The target was a DUF6924 domain-containing protein from Micromonosporaceae.

Target sequence: MIALPETWCVPVVRGDFRDDGVWERLKQEIASPTDEGFVAGVEFVEDRALIGLGAVAIAAGYPRAYPGRYRHPVVFVVDAVTVAMPEHPLLVVNLNEGVGTGPFRALPRQVQSIENNLSIANMDFFEFARATDPDGVFRGF

Starting nanobody, numbered sequentially along the chain: QLQLVESGGGLVQAGGSMRLSCAASRNIRFPYMGWHRQAPGKQRELVAKILFGRTDYADSVKGRFTISRDNTKNTVYLQMNSLKVEDTAVYYCANYESHSGTRYWGQGTQVTVSS

A model of the two together, with the target as the first chain:
């Protein structure tokens, strides 16, 4: 089992290393303040050992806090699907206990809202997951 | 250019309490603030953090330490109760800036717990 590194902020994991330009552009978009001045609490992780990991492997490898909860509520992954699709939707992986909701996709500009609302417990993971468009991508409410 | 300045450290008896402060040189908009510590001969370790309103603590300090934030004073606090000799360390305030990937550290404040 590959362990993910501990991060100070919610991890955005590079899961595909084929296109540095896309990765750099996504980092800038995700880390930039929104028009309203909100900033995502994220930390970018580049570890080639993480290439090709799916949501189950990511969640299994994520460091847990005592007693038995994850340090962050969510992990974002820039994987091969993200890189290939024109809108670059990230894989969004649930780390909260007790929720059986599988991952969904989200646009880079939605990362701030997802992270902030989950970090302050204003919303639950499933609220975003069930608000995805028919193609499985969350583009906003 | 962000500067973090810790204060409040010193000598305290085991079982006692102490409050550390971390003043930031400018208004902090970034979500992460944390306290880390480094005892002699050990690696620096996370003690407590706030990511927005969510707090996390190292297992060794849960129930004894409380991190809090006062945004009006650009200050983060660490309230330390029921202090133990093993809490002796230099305590550092930390901030993470996502857009630059930069970790900011204060200069540290010494906490010494005597038996």
């Amino acid at each position: 089992m590959i362990a993910l590194p501990e991060t100070w902020c919610v991890p955005v994991v590079r899961g595909d290393f084929r296109d540095d330009g896309v990765w750099e552009r996504l980092k800038q978009e995700i880390a930039s303040p929104t028009d309203e001045g909100f900033v995502a609490g994220v930390e970018f992780v580049e570890d080639r050992a993480l290439i090709g990991l799916g949501a189950v492997a990511i969640a299994a490898g994520y460091p847990r806090a005592y007693p038995g909860r994850y340090r962050h509520p969510v992990v974002f992954v820039v994987d091969a699907v993200t890189v290939a699709m024109p809108e670059h939707p990230l894989l969004v992986v649930n780390l909260n206990e007790g929720v059986g909701t599988g991952p969904f996709r989200a646009l880079p500009r939605q990362v701030q809202s997802i992270e902030n609302n989950l970090s302050i417990a204003n919303m639950d993971f499933f609220e975003f997951a069930r608000a995805t468009d028919p193609d499985g991508v969350f583009r906003g409410f | 250019q962000l500067q973090l300045v810790e204060s409040g450290g010193g000598l305290v008896q085991a079982g006692g309490s102490m409050r550390l402060s971390c003043a930031a040189s400018r208004n902090i908009r970034f979500p992460y603030m944390g306290w880390h510590r480094q005892a002699p001969g050990k690696q620096r370790e996370l003690v407590a953090k706030i990511l927005f309103g969510r707090t996390d603590y190292a297992d060794s300090v849960k129930g004894r330490f409380t991190i809090s934030r006062d945004n009006t004073k650009n200050t983060v606090y660490l309230q330390m109760n029921s202090l133990k000799v093993e809490d002796t360390a230099v305590y550092y305030c930390a901030n993470y800036e996502s857009h630059s990937g930069t970790r900011y550290w204060g200069q540290g404040t010494q906490v010494t717990v005597s038996s």

All structures and outcomes below were computed from models of the interface, not measured.

## Candidate 1: P31Y

The CDR1 mutation P31Y came out far behind the starting sequence in the prediction. Binder Pro31 had rested against target Gly41, and with tyrosine the nanobody could not be placed reliably. A large ring may not fit so close to the target backbone, or the loop may need the rigidity of proline.

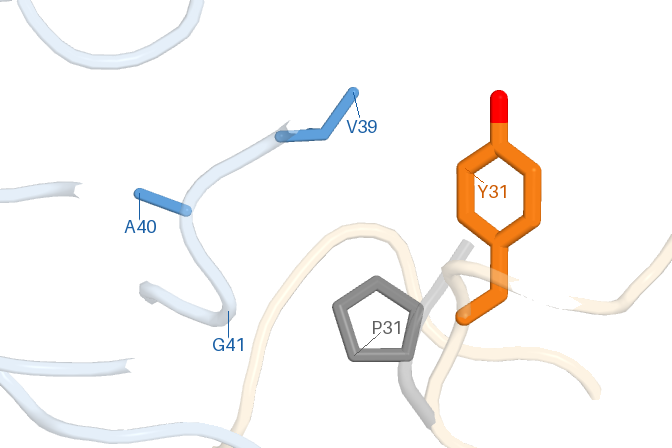
P31Y overlaid on the parent pose near target Val39, Ala40 and Gly41, with the old side chain gray, the new one orange and target residues blue. The close-ups each come from a single predicted structure, whose polar contacts are dashed; a bond that most other predictions lack is treated as absent in the text.

## Candidate 2: P31I, F52R, Y96I, S98L

Combining P31I, F52R, Y96I and S98L also put the design far behind. All four binder positions had made contacts: Pro31 with target Gly41, Phe52 with a target helix, Tyr96 with target Trp8, Cys9 and Glu43, and Ser98 with target Val42. No dependable complex emerged, and the loss could not be assigned to one mutation.

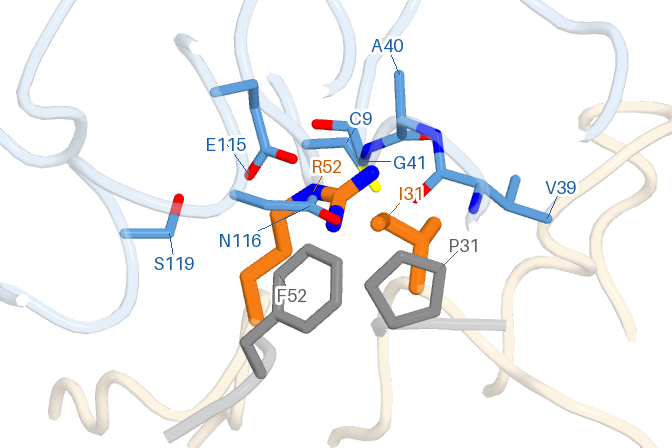
F52R and P31I overlaid on the parent pose near target Gly41, Glu115 and Asn116.

## Candidate 3: F52N

F52N, in CDR2, came out far ahead and became the parent sequence. Binder Phe52 had packed against target Glu115, Asn116 and Ile120. Asparagine kept the Asn116 contact and hydrogen-bonded to Glu115, while binder Leu51 gained target Gly41 and binder Arg54 gained target Ser119. A small amide probably suited this largely polar patch of helix better than a phenyl ring and let its neighbors settle closer.

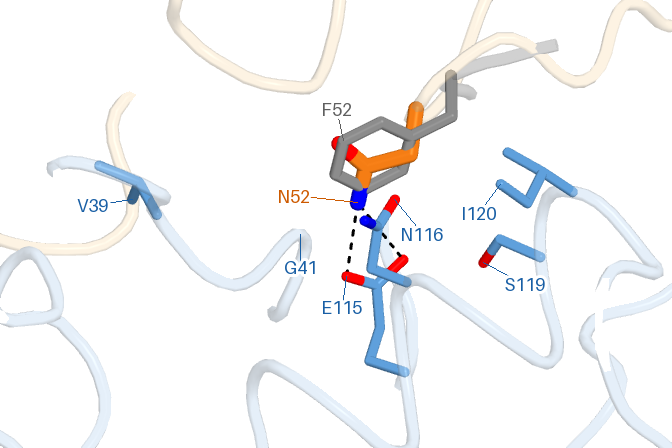
F52N beside target Glu115, Asn116, Ser119 and Ile120.

## Candidate 4: N95I

With N95I in CDR3, the prediction stayed about level, and the parent sequence was kept. Both side chains only grazed target Trp8, so the added hydrophobicity had little target surface to act on. Elsewhere, binder Asn52 gained a hydrogen bond to the target Val39 backbone, and binder Ser98 lost its packing against target Val42.

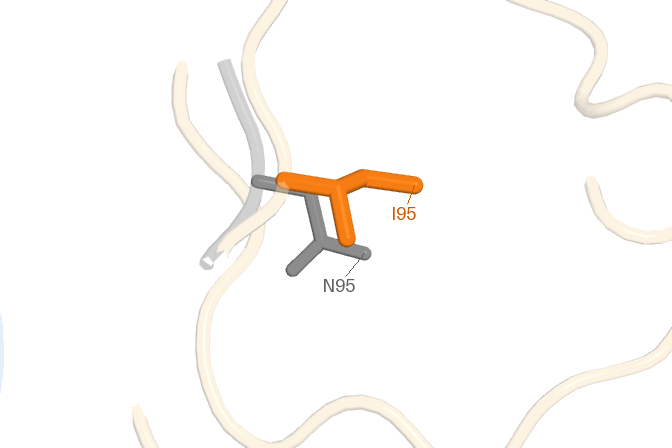
N95I, with no target residue near enough to be drawn.

## Candidate 5: S98D

S98D fell far behind the parent sequence. In CDR3, binder Ser98 had lain against target Val42 and hydrogen-bonded to its backbone, whereas the aspartate variant had no reliable placement. Aspartate lacks serine's hydrogen-bond donor, and its charge may have been costly to bury against this strand.

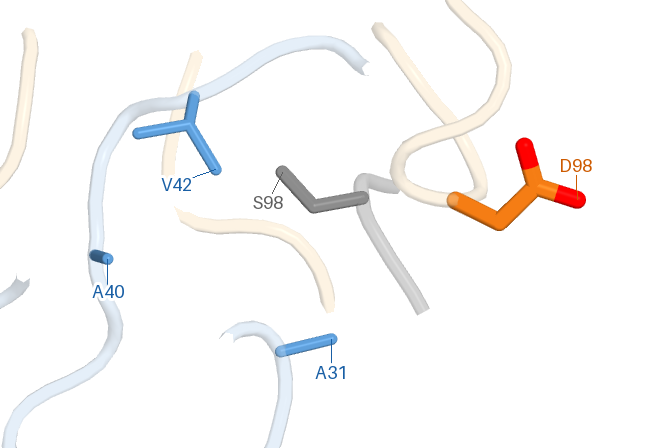
S98D near target Ala31, Ala40 and Val42.

## Candidate 6: Y32I

The prediction placed Y32I, in CDR1, far behind. Binder Tyr32 had packed against target Trp8 and Cys9, and with isoleucine the binding geometry became uncertain. A shorter, beta-branched side chain probably could not cover this loop as the flat ring had.

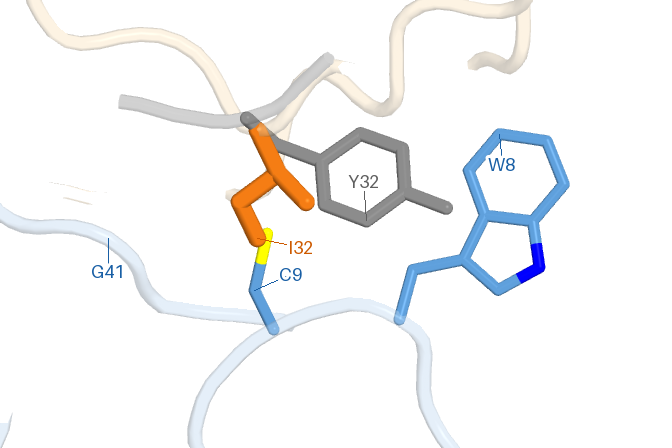
Y32I overlaid on the parent pose near target Trp8, Cys9 and Gly41.

## Candidate 7: S98R

S98R came out far behind the parent sequence. Arginine gave up serine's contacts with target Val42, hydrogen-bonding instead to the target Ala31 backbone and lying against Ala31 and Val39. Binder His99 also reached target Ala31, but these additions did not compensate. Together with S98D, this suggested that the site preferred a small, neutral side chain.

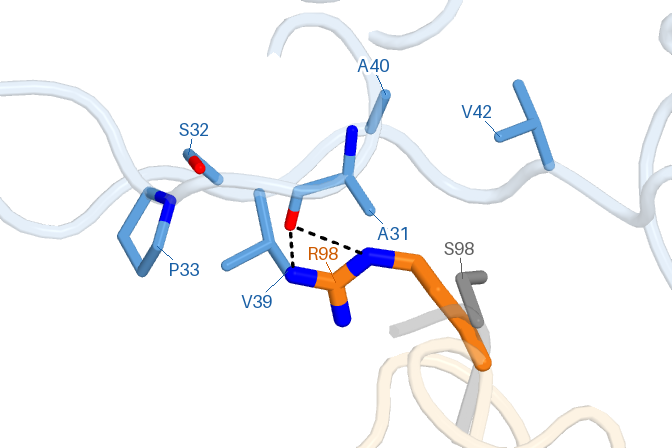
S98R among target Ala31, Val39 and Val42.

## Candidate 8: N52L

Introducing N52L left the design far behind. Leucine touched target Asn116 and Ile120 but could not make asparagine's hydrogen bond to Glu115. The contacts that binder Leu51 and Arg54 had gained with F52N disappeared, although binder Asp56 picked up target Gly68. Two hydrophobic residues had now trailed asparagine here, pointing to a preference for a compact polar group.

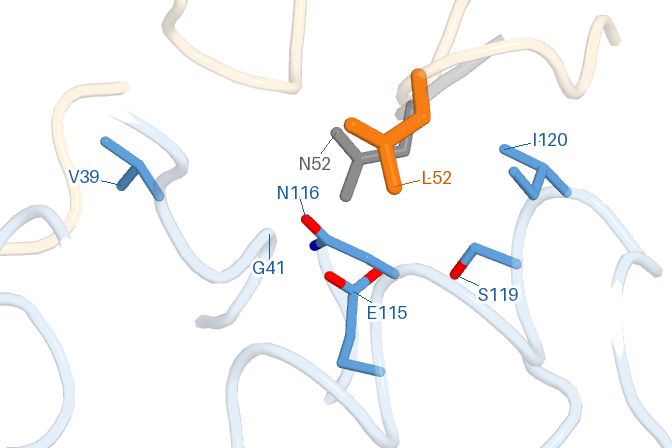
N52L beside target Glu115, Asn116 and Ile120.

## Candidate 9: Y32R

Y32R finished far behind in the prediction. The packing of binder Tyr32 against target Trp8 and Cys9 gave way to a complex too uncertain to interpret. Arginine has ample reach, but its charged tip was probably a poor match for these nonpolar side chains.

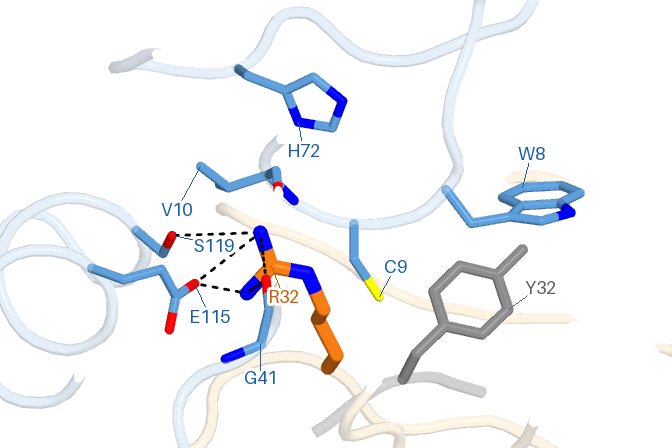
Y32R near target Trp8, Cys9 and Glu115.

## Candidate 10: D56N, A58T, N95L, Y96R

Together, D56N, A58T, N95L and Y96R came out far behind. Binder Asp56 and Ala58 had made no consistent target contact, and Asn95 only a marginal one, whereas Tyr96 had lain against target Trp8, Cys9 and Glu43. Losing that ring was a plausible cause, but the mutation was not isolated and the variant yielded no trustworthy pose.

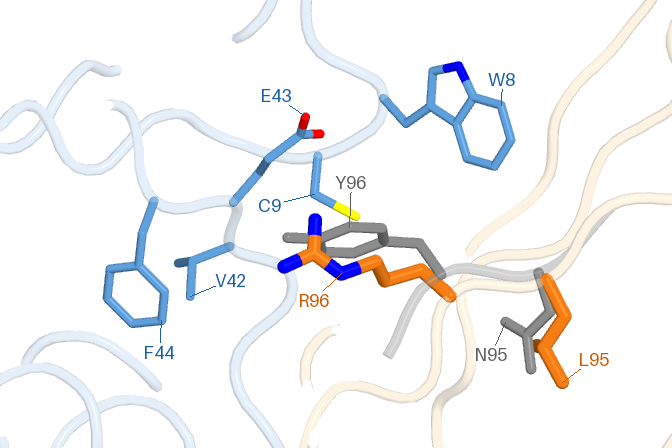
Y96R and N95L overlaid on the parent pose near target Trp8, Cys9 and Glu43.

## Candidate 11: L51I

L51I, in CDR2, came out behind the parent sequence. Binder Leu51 had packed against target Cys9 and Gly41, while isoleucine merely brushed these residues, Trp8 and Glu115. Moving the branch nearer the backbone apparently loosened the fit. New contacts from binder Pro31 to target Ala40 and from binder Asn52 to the target Val39 backbone did not offset the change.

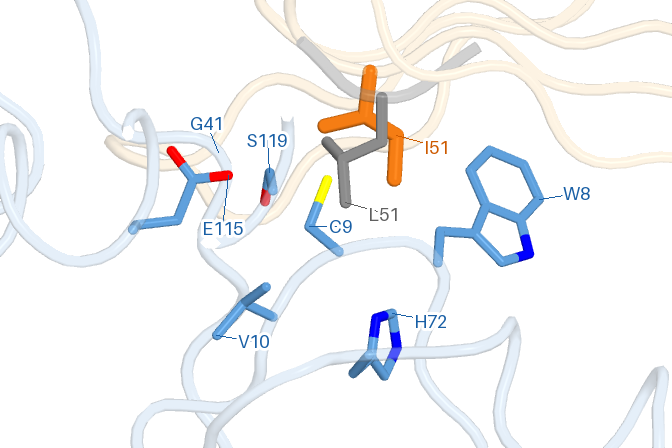
L51I among target Trp8, Cys9, Gly41 and Glu115.

## Candidate 12: R54L

Another CDR2 mutation, R54L, also trailed the parent sequence. Binder Arg54 had rested on target Ser119. Leucine met target Ile120 instead, and binder Leu51 lost its contact with target Gly41. A long polar side chain seemed to suit this helix better than a hydrophobic pairing did.

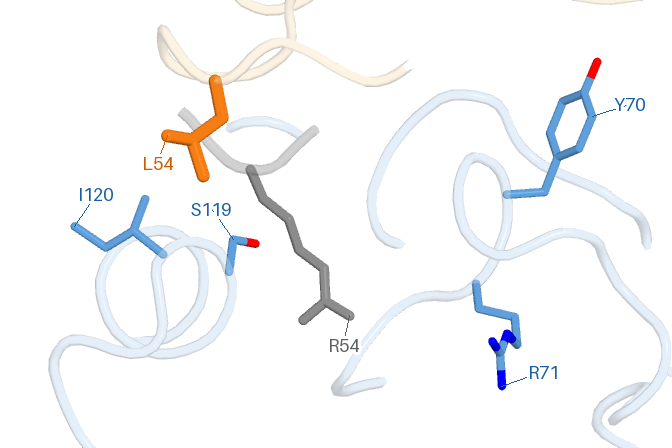
R54L near target Tyr70, Arg71, Ser119 and Ile120.

## Candidate 13: Y32M

Y32M came out behind, though by less than Y32I or Y32R. Like binder Tyr32, methionine packed against target Trp8 and Cys9. Its flexible, nonpolar chain probably replaced part of the ring's surface without matching the fit of a rigid aromatic group.

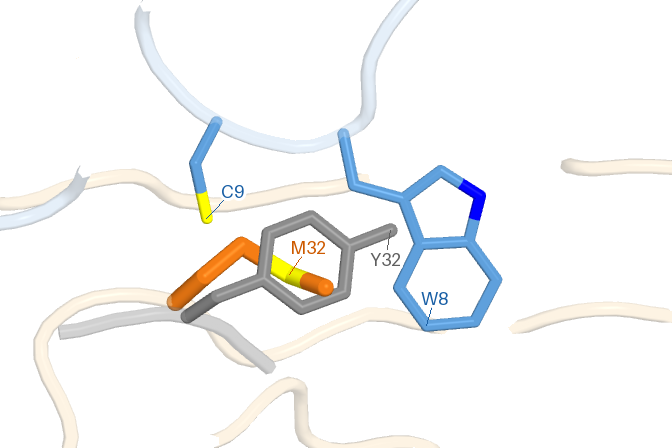
Y32M beside target Trp8 and Cys9.

## Candidate 14: G53D, N95A, H99A, G101N

The set G53D, N95A, H99A and G101N came out ahead, and all four mutations entered the parent sequence. In CDR3, binder Gly101 had lacked a stable partner, whereas Asn101 lay against target Phe44 and hydrogen-bonded to its backbone. Binder position 53 lost a faint contact with target Ile120, and positions 95 and 99 remained peripheral.

Elsewhere, binder Asn52 switched its hydrogen bond from target Glu115 to the Val39 backbone, binder Ser98 shifted its packing from target Val42 to Ala31, and binder Pro31 lost target Gly41. The new bond to the target strand may explain the gain, but G101N was not tested alone.

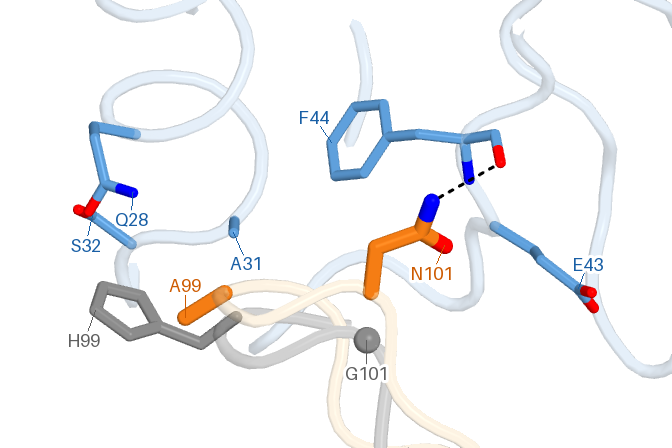
H99A and G101N near target Gln28, Ala31 and Phe44.

## Candidate 15: R54H, S98R, N101S, R103Y

R54H, S98R, N101S and R103Y together fell far behind the new parent sequence. They replaced binder residues that had contacted target Ser119, Val42 and Phe44, as well as binder Arg103, which had packed against target Trp8 and formed a salt bridge with Glu43. No reliable arrangement was found. S98R had been costly alone, but the other mutations may have contributed.

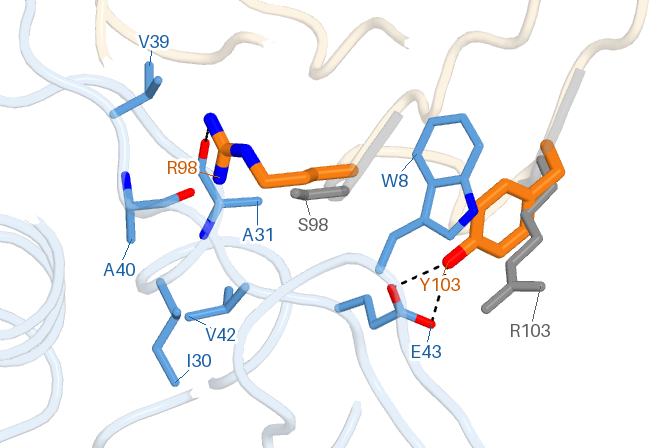
S98R and R103Y near target Trp8, Ala31, Val42 and Glu43.

## Candidate 16: A95N

Restoring asparagine with A95N moved the design ahead in the prediction, and it became the parent sequence. Either residue only skimmed target Trp8, so direct contact did not explain the gain. Binder Phe30 and Pro31 gained packing against target Val39 and Gly41, respectively, and binder Arg54 formed a salt bridge with target Glu115. Binder Leu51, Tyr96 and Ser98 lost packing against target Gly41, Cys9 and Ala31, respectively. Asn95 may have acted indirectly, through the shape of CDR3.

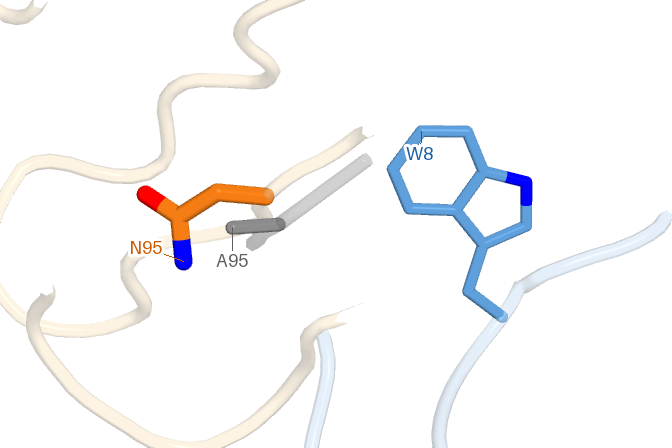
A95N near target Trp8.

## Candidate 17: F30L, L51I, Y57K, Y96W

A candidate carrying F30L, L51I, Y57K and Y96W came out far behind. Binder positions 30 and 57 lost their respective contacts with target Val39 and Arg69, while binder Ile51 retained target Cys9. Binder Trp96 still covered target Trp8 and Glu43 but hydrogen-bonded to the backbone of Val42 instead of Phe44. Binder Arg54 also exchanged its bonds to target Glu115 and Asn116 for packing against Ser119. Several losses probably added up, and only L51I had been examined separately.

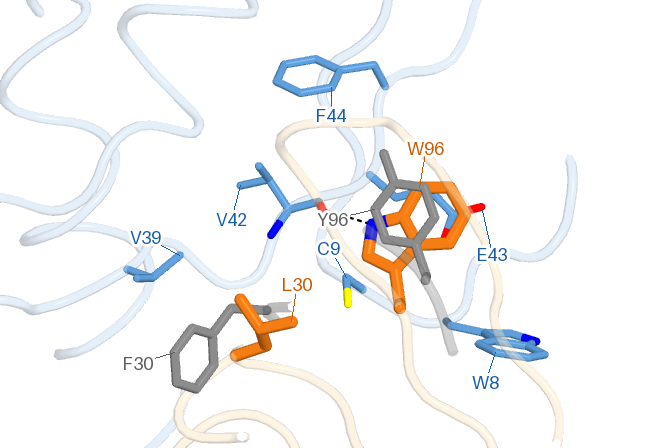
Y96W and F30L near target Trp8, Val39, Val42, Glu43 and Phe44.

## Candidate 18: Y32V, N52L, Y96I, R103M

With Y32V, N52L, Y96I and R103M, the design ended far behind the parent sequence. These mutations replaced three binder side chains around target Trp8 and removed the groups bonding to target Val39, Glu43 and Phe44. The complex could not be modelled with confidence. Aliphatic residues apparently could not stand in for this mix of rings and polar groups, although their individual effects were unresolved.

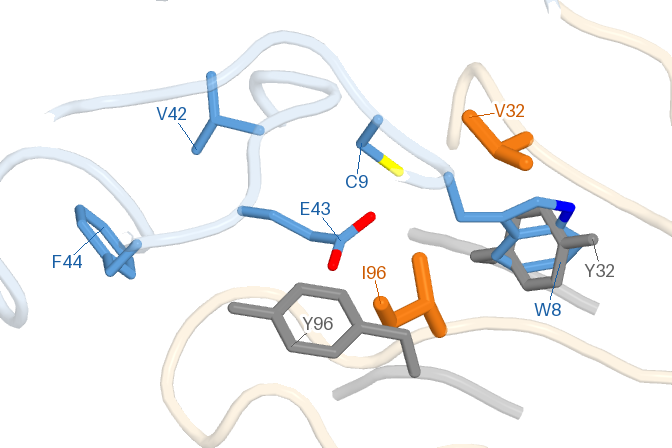
Y96I and Y32V near target Trp8, Cys9, Glu43 and Phe44.

## What the predictions favored

Candidate 16 was the best design overall and came out far ahead of the start in the prediction. It carried F52N, G53D, H99A and G101N.

Final sequence: QLQLVESGGGLVQAGGSMRLSCAASRNIRFPYMGWHRQAPGKQRELVAKILNDRTDYADSVKGRFTISRDNTKNTVYLQMNSLKVEDTAVYYCANYESASNTRYWGQGTQVTVSS

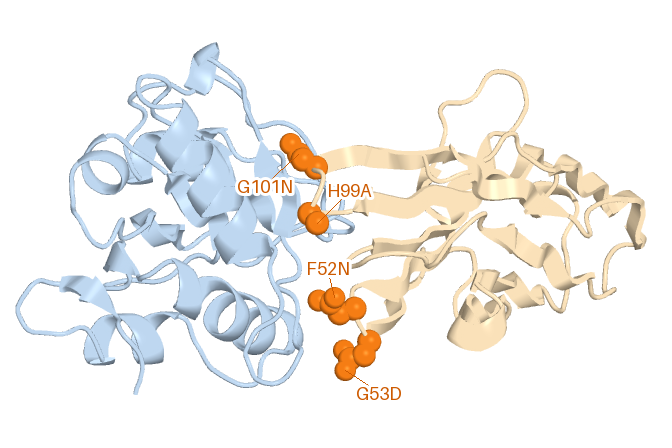
The final complex, with the target pale blue, the binder pale orange and side chains that differ from the start as orange spheres.

The final interface was predicted with confidence and centered on target Trp8, surrounded by binder Tyr32, His36, Ala94, Tyr96, Arg103 and Trp105. The predictions favored an aromatic ring at binder position 32, leucine over isoleucine at 51 against target Cys9, and proline over tyrosine at 31 against target Gly41. Binder Tyr96, Asn101 and Arg103 engaged the target strand at Glu43 and Phe44 with a ring, an amide and a positive charge, although these positions were changed only in combinations.

Near the target helix bearing Glu115, the predictions preferred polar binder residues: a small amide at 52 and arginine at 54. They also favored small, neutral serine at 98, and asparagine over alanine at 95. The changes to avoid, on this computed evidence, were hydrophobic residues at 52 or 54, a charge of either sign at 98, and loss of the ring at 32.